A tyrosine, offering both an aromatic face and a hydrogen-bonding hydroxyl, sits in a mostly helical patch on the target, a bacterial ribbon-helix-helix domain-containing protein. The binder is a nanobody (VHH) with three variable loops, CDR1 to CDR3. All structures and outcomes here come from a structural model, so they are plausible predictions that no experiment has checked.

Target sequence: MFQNPEKARFHKRSVSLHGHKTSVSLEKAFWDVLEESSQAQGISLSQLIKDVDEDRQGNLSSALRLYALAYVQK

Starting nanobody: QVQLVETGGGLVQPGGSLRLSCTASGYTFSDDVMNWVRQAPGKGLEWLSGILYDGLRAYYVDSVKGRFTISRDNAKNTLYLQMNSLQPDDTAVYFCARAGVIGGTLFRVYWGQGTQVTVSS

Folding the sequences together gives this model.
């Protein structure tokens, strides 16, 4: 996990996608990366999640983890 | 002509162990994050674990922490998943996956063919 133990804890958030709510549970470190990516791109976290959701090949939480790791690696 | 080939699946009893391998070719393996993902019967893809290019920073979904270990050998272009304490709910096709950010929020995932793991008494 990321070096900070607090960043390893799960956080569940409700996200609105296409007019309905979806629950997403990710470790804090993944949420932090997604927030950093959305800020760097000048879009909301919700918009980032919608973009990842449109191209996903699995459940949303899995797609977001794949995206977050690819983002940090670059 | 990127290729990812998974091996090492099979039938195992509950509590057993398996080690999966994924051999990569057609690109510089050491430049990418590698991941293990599985698909259980009738379900969508589930991310399990990822490991950064250095082979030191690894991440796991909570359901496999302490049981599964991801590793990579960059000299052999090979990704591994050591699976211990296997249970029937671990039954799935297991894929290795390479993910890259193309630009902004666009990203692409490249998959292997998968290897079947069946945990049954």

Numbering runs sequentially along each chain and follows no antibody scheme. Edits are always to the binder. Each candidate is built from and compared with the parent, the best design so far.

## Candidate 1

Problem: What does N35Y, in CDR1, do to the starting design?

Solution: It is predicted to be damaging. A small amide becomes a bulky ring, but neither design docks reliably, so contacts cannot explain the result. The start remains the parent.

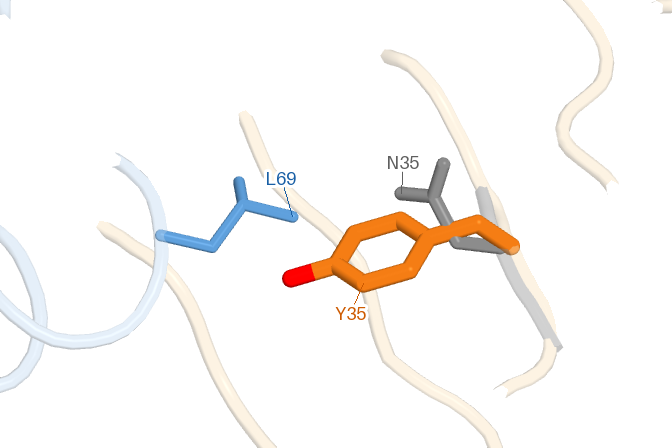
N35Y near target Leu69, with the old binder laid onto the new pose, the old side chain gray, the new one orange and the target blue. Dashes in these pictures mark polar contacts in a single prediction; the text counts only contacts that most of the models share.

## Candidate 2

Problem: How does G50V/A99W/G100L, spanning CDR2 and CDR3, fare?

Solution: The calculation disfavors it, and it is dropped. Enlarging three small residues may crowd or stiffen the loops, though there is no trustworthy pose to test that idea.

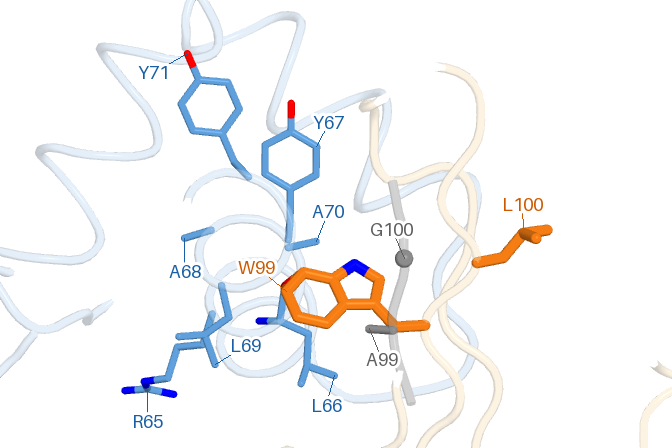
A99W/G100L beside the target stretch from Arg65 to Tyr71.

## Candidate 3

Problem: What follows from G104K/T105A in CDR3?

Solution: Predicted binding is essentially unchanged. Adding a charge and removing a hydroxyl leaves the binder's placement uncertain, and the parent stays.

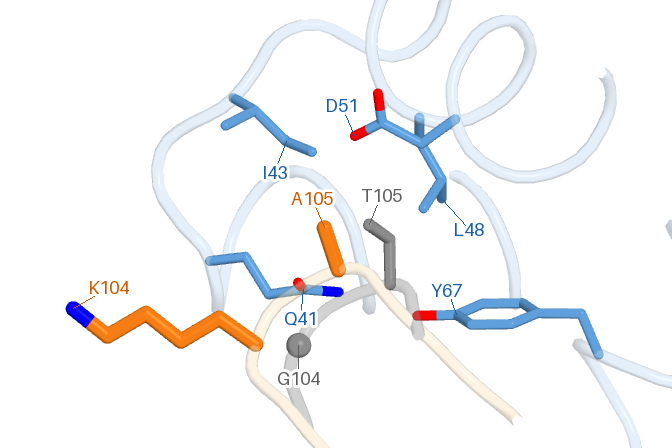
G104K/T105A near target Gln41, Leu48, Asp51 and Tyr67.

## Candidate 4

Problem: D32Y/L52A adds a ring to CDR1 and shortens a CDR2 side chain. What happens?

Solution: This candidate is less likely to bind, by the model, and is set aside. Without a dependable pose, the cause remains open.

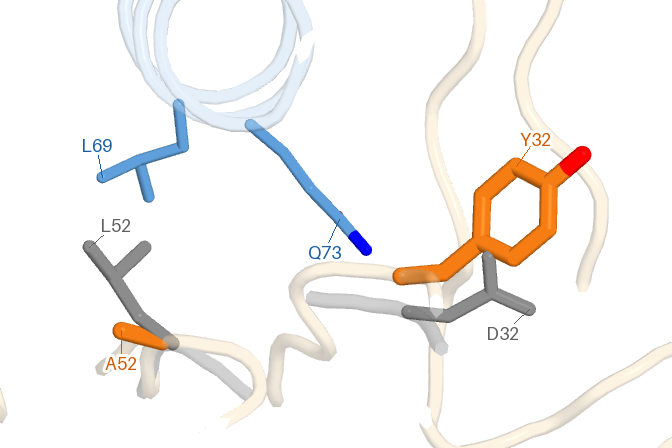
D32Y/L52A near target Leu69 and Gln73.

## Candidate 5

Problem: What is the effect of V101W/L106R in CDR3?

Solution: The pair is predicted to strengthen binding and gives the new parent. The binder now takes a well-defined position. Its Trp101 rests against target Tyr67, Ala70 and Lys74 and hydrogen-bonds to the backbone of Ala70, while its Arg106 finds no lasting partner. The broad indole plausibly anchors the loop on the helix, although the edits are not tested separately.

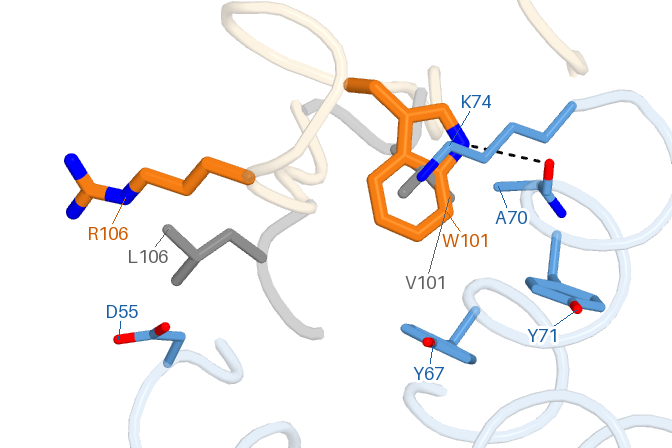
V101W/L106R with target Asp55, Tyr67, Ala70 and Lys74.

## Candidate 6

Problem: How does V33A/F107M, in CDR1 and CDR3, compare?

Solution: It is favored by the calculation and carried forward. Binder Ala33 touches target Leu69 and Gln73, as valine does. Binder Met107 keeps the phenylalanine's contacts with target Leu66 and Tyr67 but gives up Ala70.

Elsewhere, binder Arg106 gains a salt bridge to target Asp55, and binder Asp62 meets target Phe10. Binder Asp31 loses its backbone hydrogen bond to target Gln73, and binder Ala99 leaves target Leu66. Smaller or more pliable side chains may let the whole interface resettle.

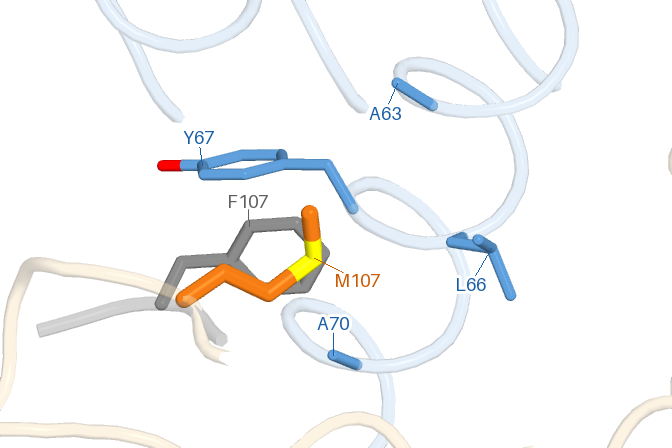
F107M among target Ala63, Leu66, Tyr67 and Ala70.

## Candidate 7

Problem: What does W101L do on its own?

Solution: Predicted binding is improved, and this becomes the parent. Leucine keeps the tryptophan's packing against target Tyr67, Ala70 and Tyr71, without the Lys74 contact or the hydrogen bond to Ala70. The backbone of binder Gly104 now bonds to target Gln41 and Tyr67 instead of Lys74, and binder Ala99 regains target Leu66. The smaller hydrophobic group seems to let the loop seat better.

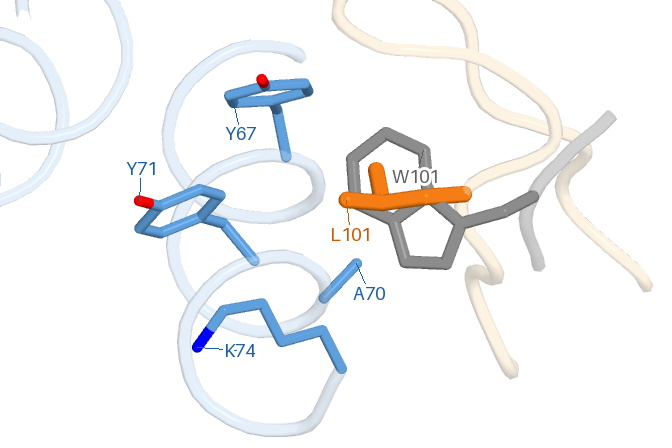
W101L against target Tyr67, Ala70, Tyr71 and Lys74.

## Candidate 8

Problem: What comes of Y53P/Y59F/G104Y/T105V, across CDR2 and CDR3?

Solution: The set is predicted to weaken binding and is discarded. Binder Pro53, which has no backbone NH, loses the tyrosine's backbone hydrogen bond to target Gln73. Binder Phe59 keeps target Leu69 but loses Phe30. Binder Val105 gives up the threonine's packing with target Leu48 and Asp51 and its hydrogen bond to Asp51. New packing of binder Tyr104 against target Gln41 and Tyr71 apparently cannot compensate.

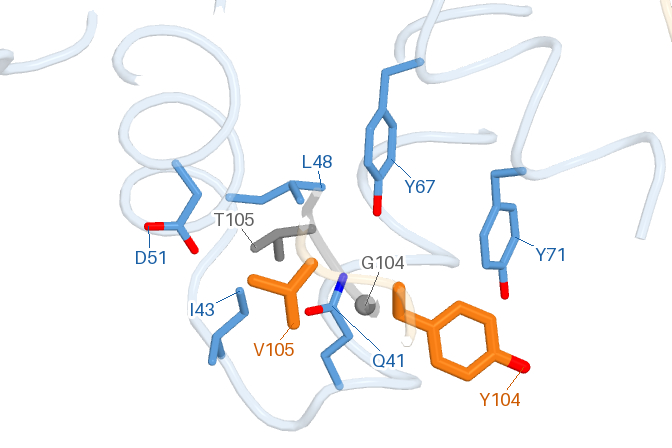
G104Y/T105V near target Gln41, Leu48, Asp51 and Tyr71.

## Candidate 9

Problem: How does the model treat L56D/T105V?

Solution: Predicted binding is reduced, so the parent stands. Binder position 56, in CDR2, has no stable target contact either way. Valine resembles threonine in shape but lacks its hydroxyl, and at 105 it leaves target Leu48 and Asp51 for Gln41. The lost hydrogen bond to Asp51 is a likely cause.

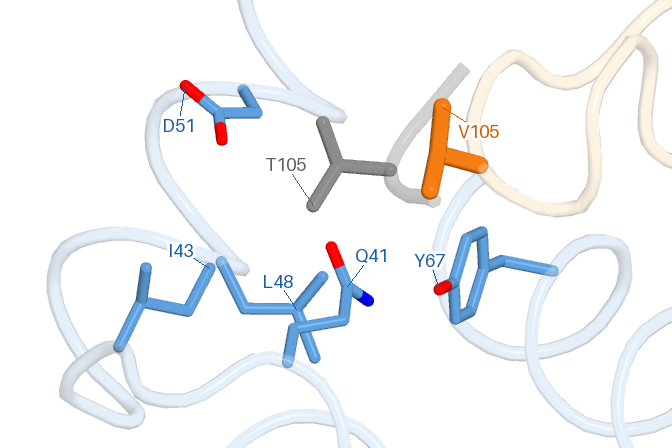
T105V near target Gln41, Leu48 and Asp51.

## Candidate 10

Problem: What about T105I/R106S in CDR3?

Solution: It is predicted to be damaging and is not kept. Binder Ile105 touches target Gln41 and Asp51 but loses Leu48 and the threonine's hydrogen bond. Binder residue 106 only grazes target Asp55 in both designs, yet serine removes a positive charge near that acid. Either edit could contribute.

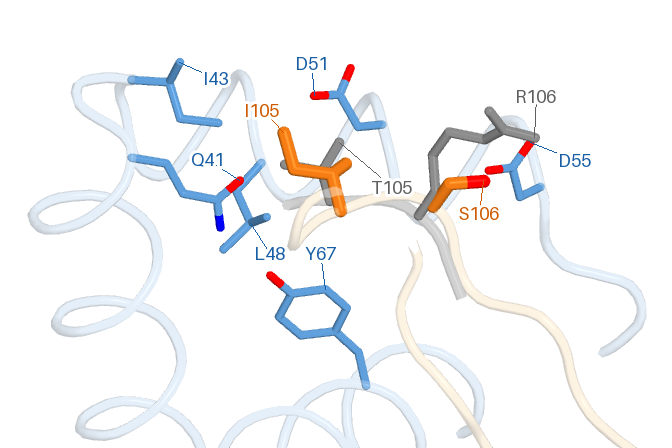
T105I/R106S near target Gln41, Asp51 and Asp55.

## Candidate 11

Problem: How does L101F compare with the parent?

Solution: It is disfavored by the calculation, and leucine stays. Phenylalanine adds target Lys74 to the existing contacts with Tyr67, Ala70 and Tyr71. However, binder Gly104 loses its backbone bonds to target Gln41 and Tyr67, and binder Thr105 trades target Leu48 for Gln41. This ring appears to gain its packing at the expense of its neighbors.

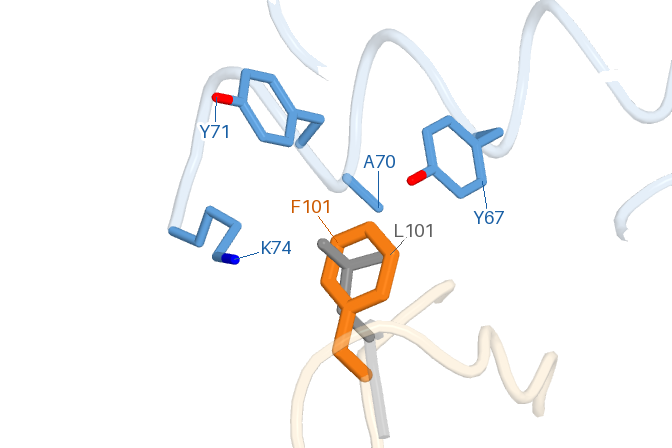
L101F against target Tyr67, Ala70, Tyr71 and Lys74.

## Candidate 12

Problem: L52E/Y53K/L101R/G104E places charges in CDR2 and CDR3. What results?

Solution: Predicted binding is sharply reduced, and the edits are dropped. In the parent, Leu52 and Tyr53 lie against target Gln73, Leu101 covers target Tyr67, Ala70 and Tyr71, and Gly104 bonds to target Gln41 and Tyr67. The candidate no longer docks convincingly. Burying charges at these contacts is probably costly, though no single edit can be blamed.

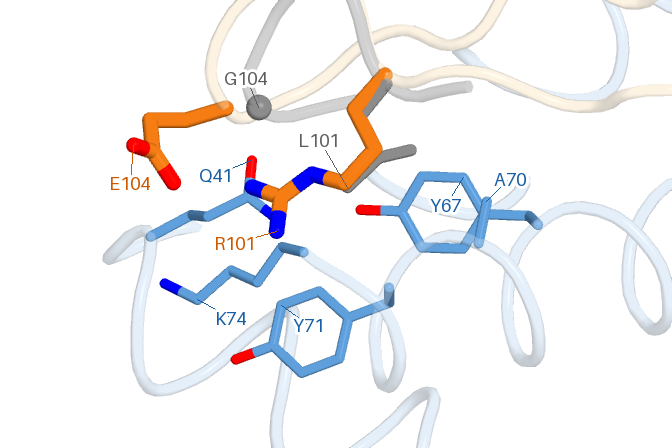
L101R/G104E near target Gln41, Tyr67, Ala70 and Tyr71.

## Candidate 13

Problem: What do the charges of L56R/G100E do?

Solution: They are predicted to be tolerated, with no clear gain, so the parent is retained. Binder position 56 still has no steady partner, and position 100 loses only a glancing contact with target Ala70. Charge seems acceptable at the margins, where it can presumably stay in water.

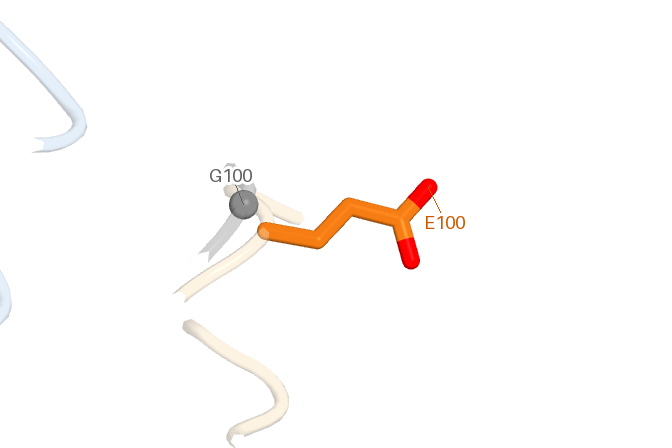
G100E, with no target residue near enough to draw.

## Candidate 14

Problem: How do the aromatic edits R57Y/G100F/M107F fare?

Solution: Predicted binding is about the same, and none is adopted. Binder Tyr57 newly brushes target Phe2 and Gln3, while binder Phe100, like glycine, hardly reaches target Ala70. Binder Phe107 keeps target Tyr67 but exchanges Ala63 and Leu66 for Val52. Gains and losses may simply cancel.

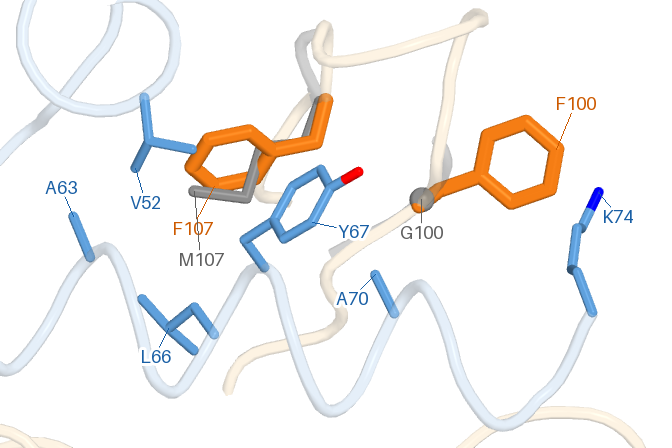
G100F/M107F with target Val52, Leu66, Tyr67 and Ala70.

## Candidate 15

Problem: What does D32Y do alone?

Solution: It is predicted to be neutral, leaving the parent in place. Tyrosine lies against target Gln73, which aspartate only skims, and binder Asp31 and Tyr53 gain contacts with target Lys74. In apparent exchange, target Gln73 loses packing from binder Ala33 and Leu52 and its bond to the Tyr53 backbone.

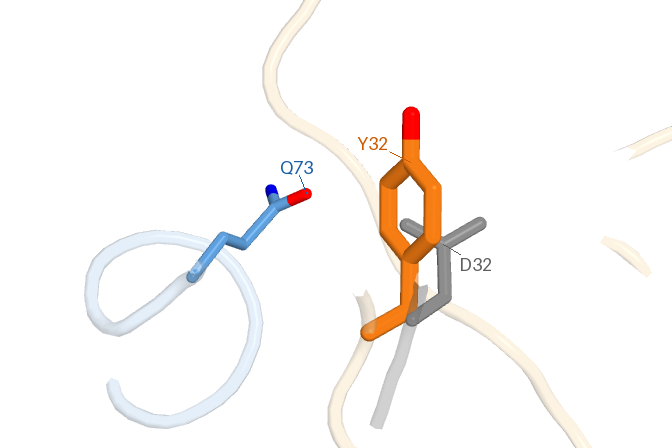
D32Y beside target Gln73.

## Candidate 16

Problem: What is the effect of Y59L in CDR2?

Solution: It is predicted to be tolerated but is not carried forward. Leucine keeps target Phe30 and swaps Leu69 for Phe2 and Ala8, while several contacts with target Gln73 lapse. This largely nonpolar patch seems to accept either side chain.

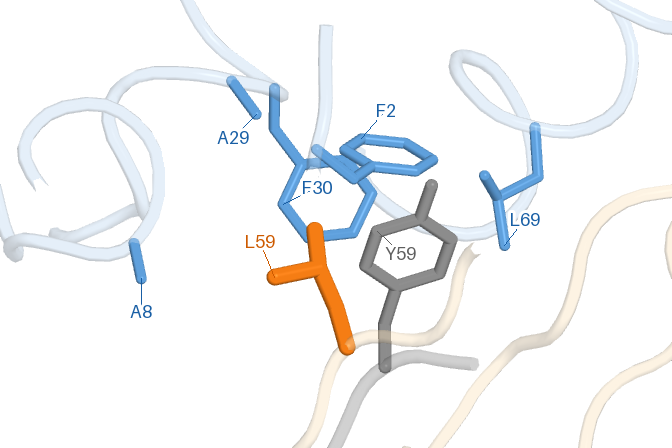
Y59L among target Phe2, Ala8, Phe30 and Leu69.

## Candidate 17

Problem: What follows from D32S/N35E/Y53Q/L101Q, which touches all three loops?

Solution: The candidate is far less likely to bind, by the model, and is rejected. No reliable pose remains. In the parent, Asn35 meets target Leu66, Tyr53 meets target Gln73, and Leu101 lies against the target's tyrosines. A charge beside leucine and the loss of hydrophobic cover are plausible, but inseparable, causes.

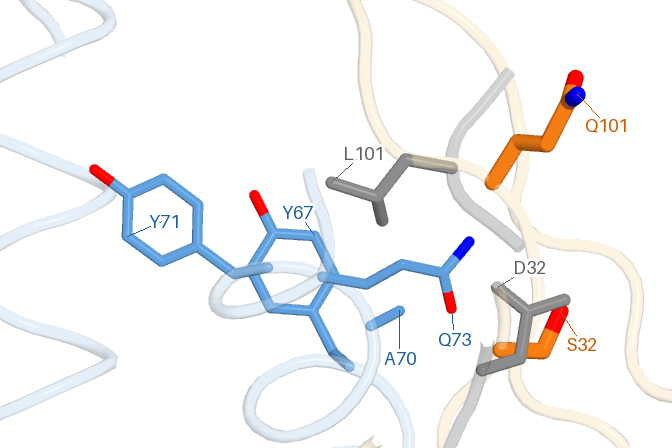
D32S/L101Q near target Tyr67, Ala70, Tyr71 and Gln73.

## Candidate 18

Problem: How does D32Y/L56R/V109I compare?

Solution: It is predicted to be advantageous and becomes the parent. Binder Tyr32 settles against target Gln73, and binder Asp31 gains packing, a backbone hydrogen bond and a salt bridge with target Lys74. Binder Ala33 and Leu52 leave target Gln73, and binder Leu45 leaves target Gln57. Binder Arg56 has no steady partner, and Ile109 in CDR3, like valine, only grazes target Leu66. The salt bridge may help, but D32Y alone is neutral, so at least one other edit appears to matter.

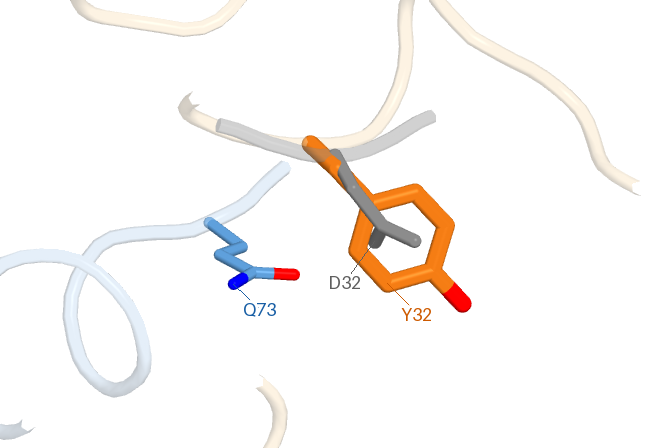
D32Y next to target Gln73.

## Candidate 19

Problem: What does Y32D/R56L/G100E/L101W do to this parent?

Solution: It is predicted to strengthen binding and is kept. Binder Trp101 retains the leucine's contacts, reaches target Lys74 and hydrogen-bonds to target Tyr67, while binder Glu100 scarcely touches target Ala70. With positions 32 and 56 reverted, binder Ala33, Leu45 and Leu52 regain their contacts, and binder Asp31 releases target Lys74. Since the model prefers leucine to tryptophan in candidate 7, the better choice at 101 probably depends on the surrounding residues.

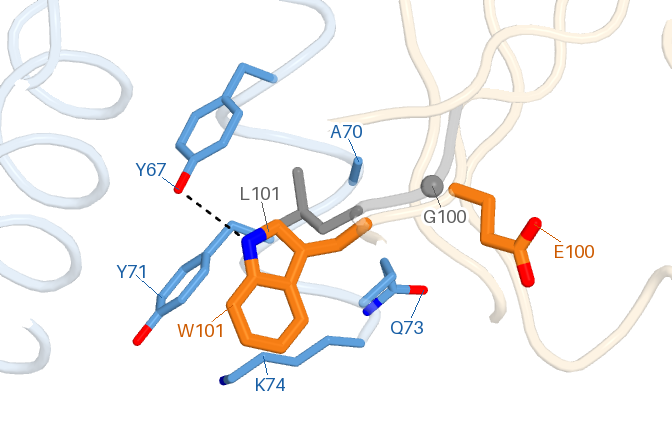
G100E/L101W with target Tyr67, Ala70, Tyr71 and Lys74.

## The overall best design

Candidate 19 ranks highest, with a confidently modelled interface and predicted binding far better than the start's. It differs from the start by V33A/G100E/V101W/L106R/F107M/V109I.

Final nanobody: QVQLVETGGGLVQPGGSLRLSCTASGYTFSDDAMNWVRQAPGKGLEWLSGILYDGLRAYYVDSVKGRFTISRDNAKNTLYLQMNSLQPDDTAVYFCARAEWIGGTRMRIYWGQGTQVTVSS

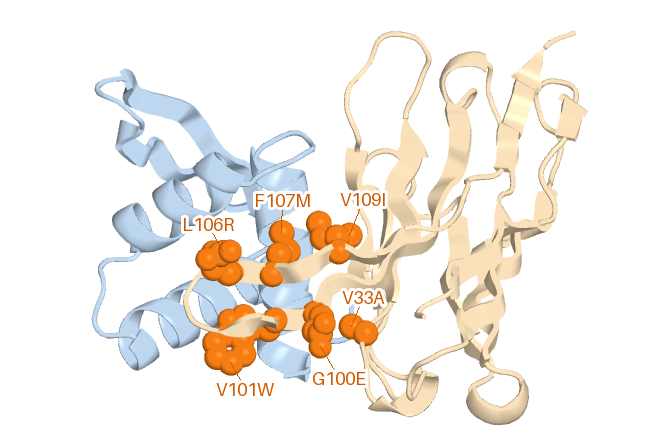
The whole final complex, with the target pale blue, the binder pale orange and side chains that differ from the start as orange spheres.

## What this target wants

The predictions favor hydrophobic cover for target Leu66, Tyr67, Ala70 and Tyr71. CDR3 supplies much of it, through tryptophan or leucine at 101, depending on context, and methionine or possibly phenylalanine at 107. Between them, the favored residues make polar contacts: the Gly104 backbone with target Gln41 and Tyr67, the Thr105 hydroxyl with target Asp51, and Arg106 with target Asp55.

Around this core, binder Ala33, Leu52 and Tyr53 enclose target Gln73, and tyrosine or leucine at binder position 59 covers target Phe30. The unedited framework also takes part, with Trp47 against target Phe30, Ser62, Arg65 and Leu66, and binder Leu45 and Trp111 at target Gln57.

The calculation disfavors tyrosine at binder position 35 and phenylalanine at 101. It also disfavors combinations that put valine or isoleucine at 105, and most strongly those that put charged or polar side chains at both 53 and 101. Charge is better tolerated at the peripheral positions 56 and 100.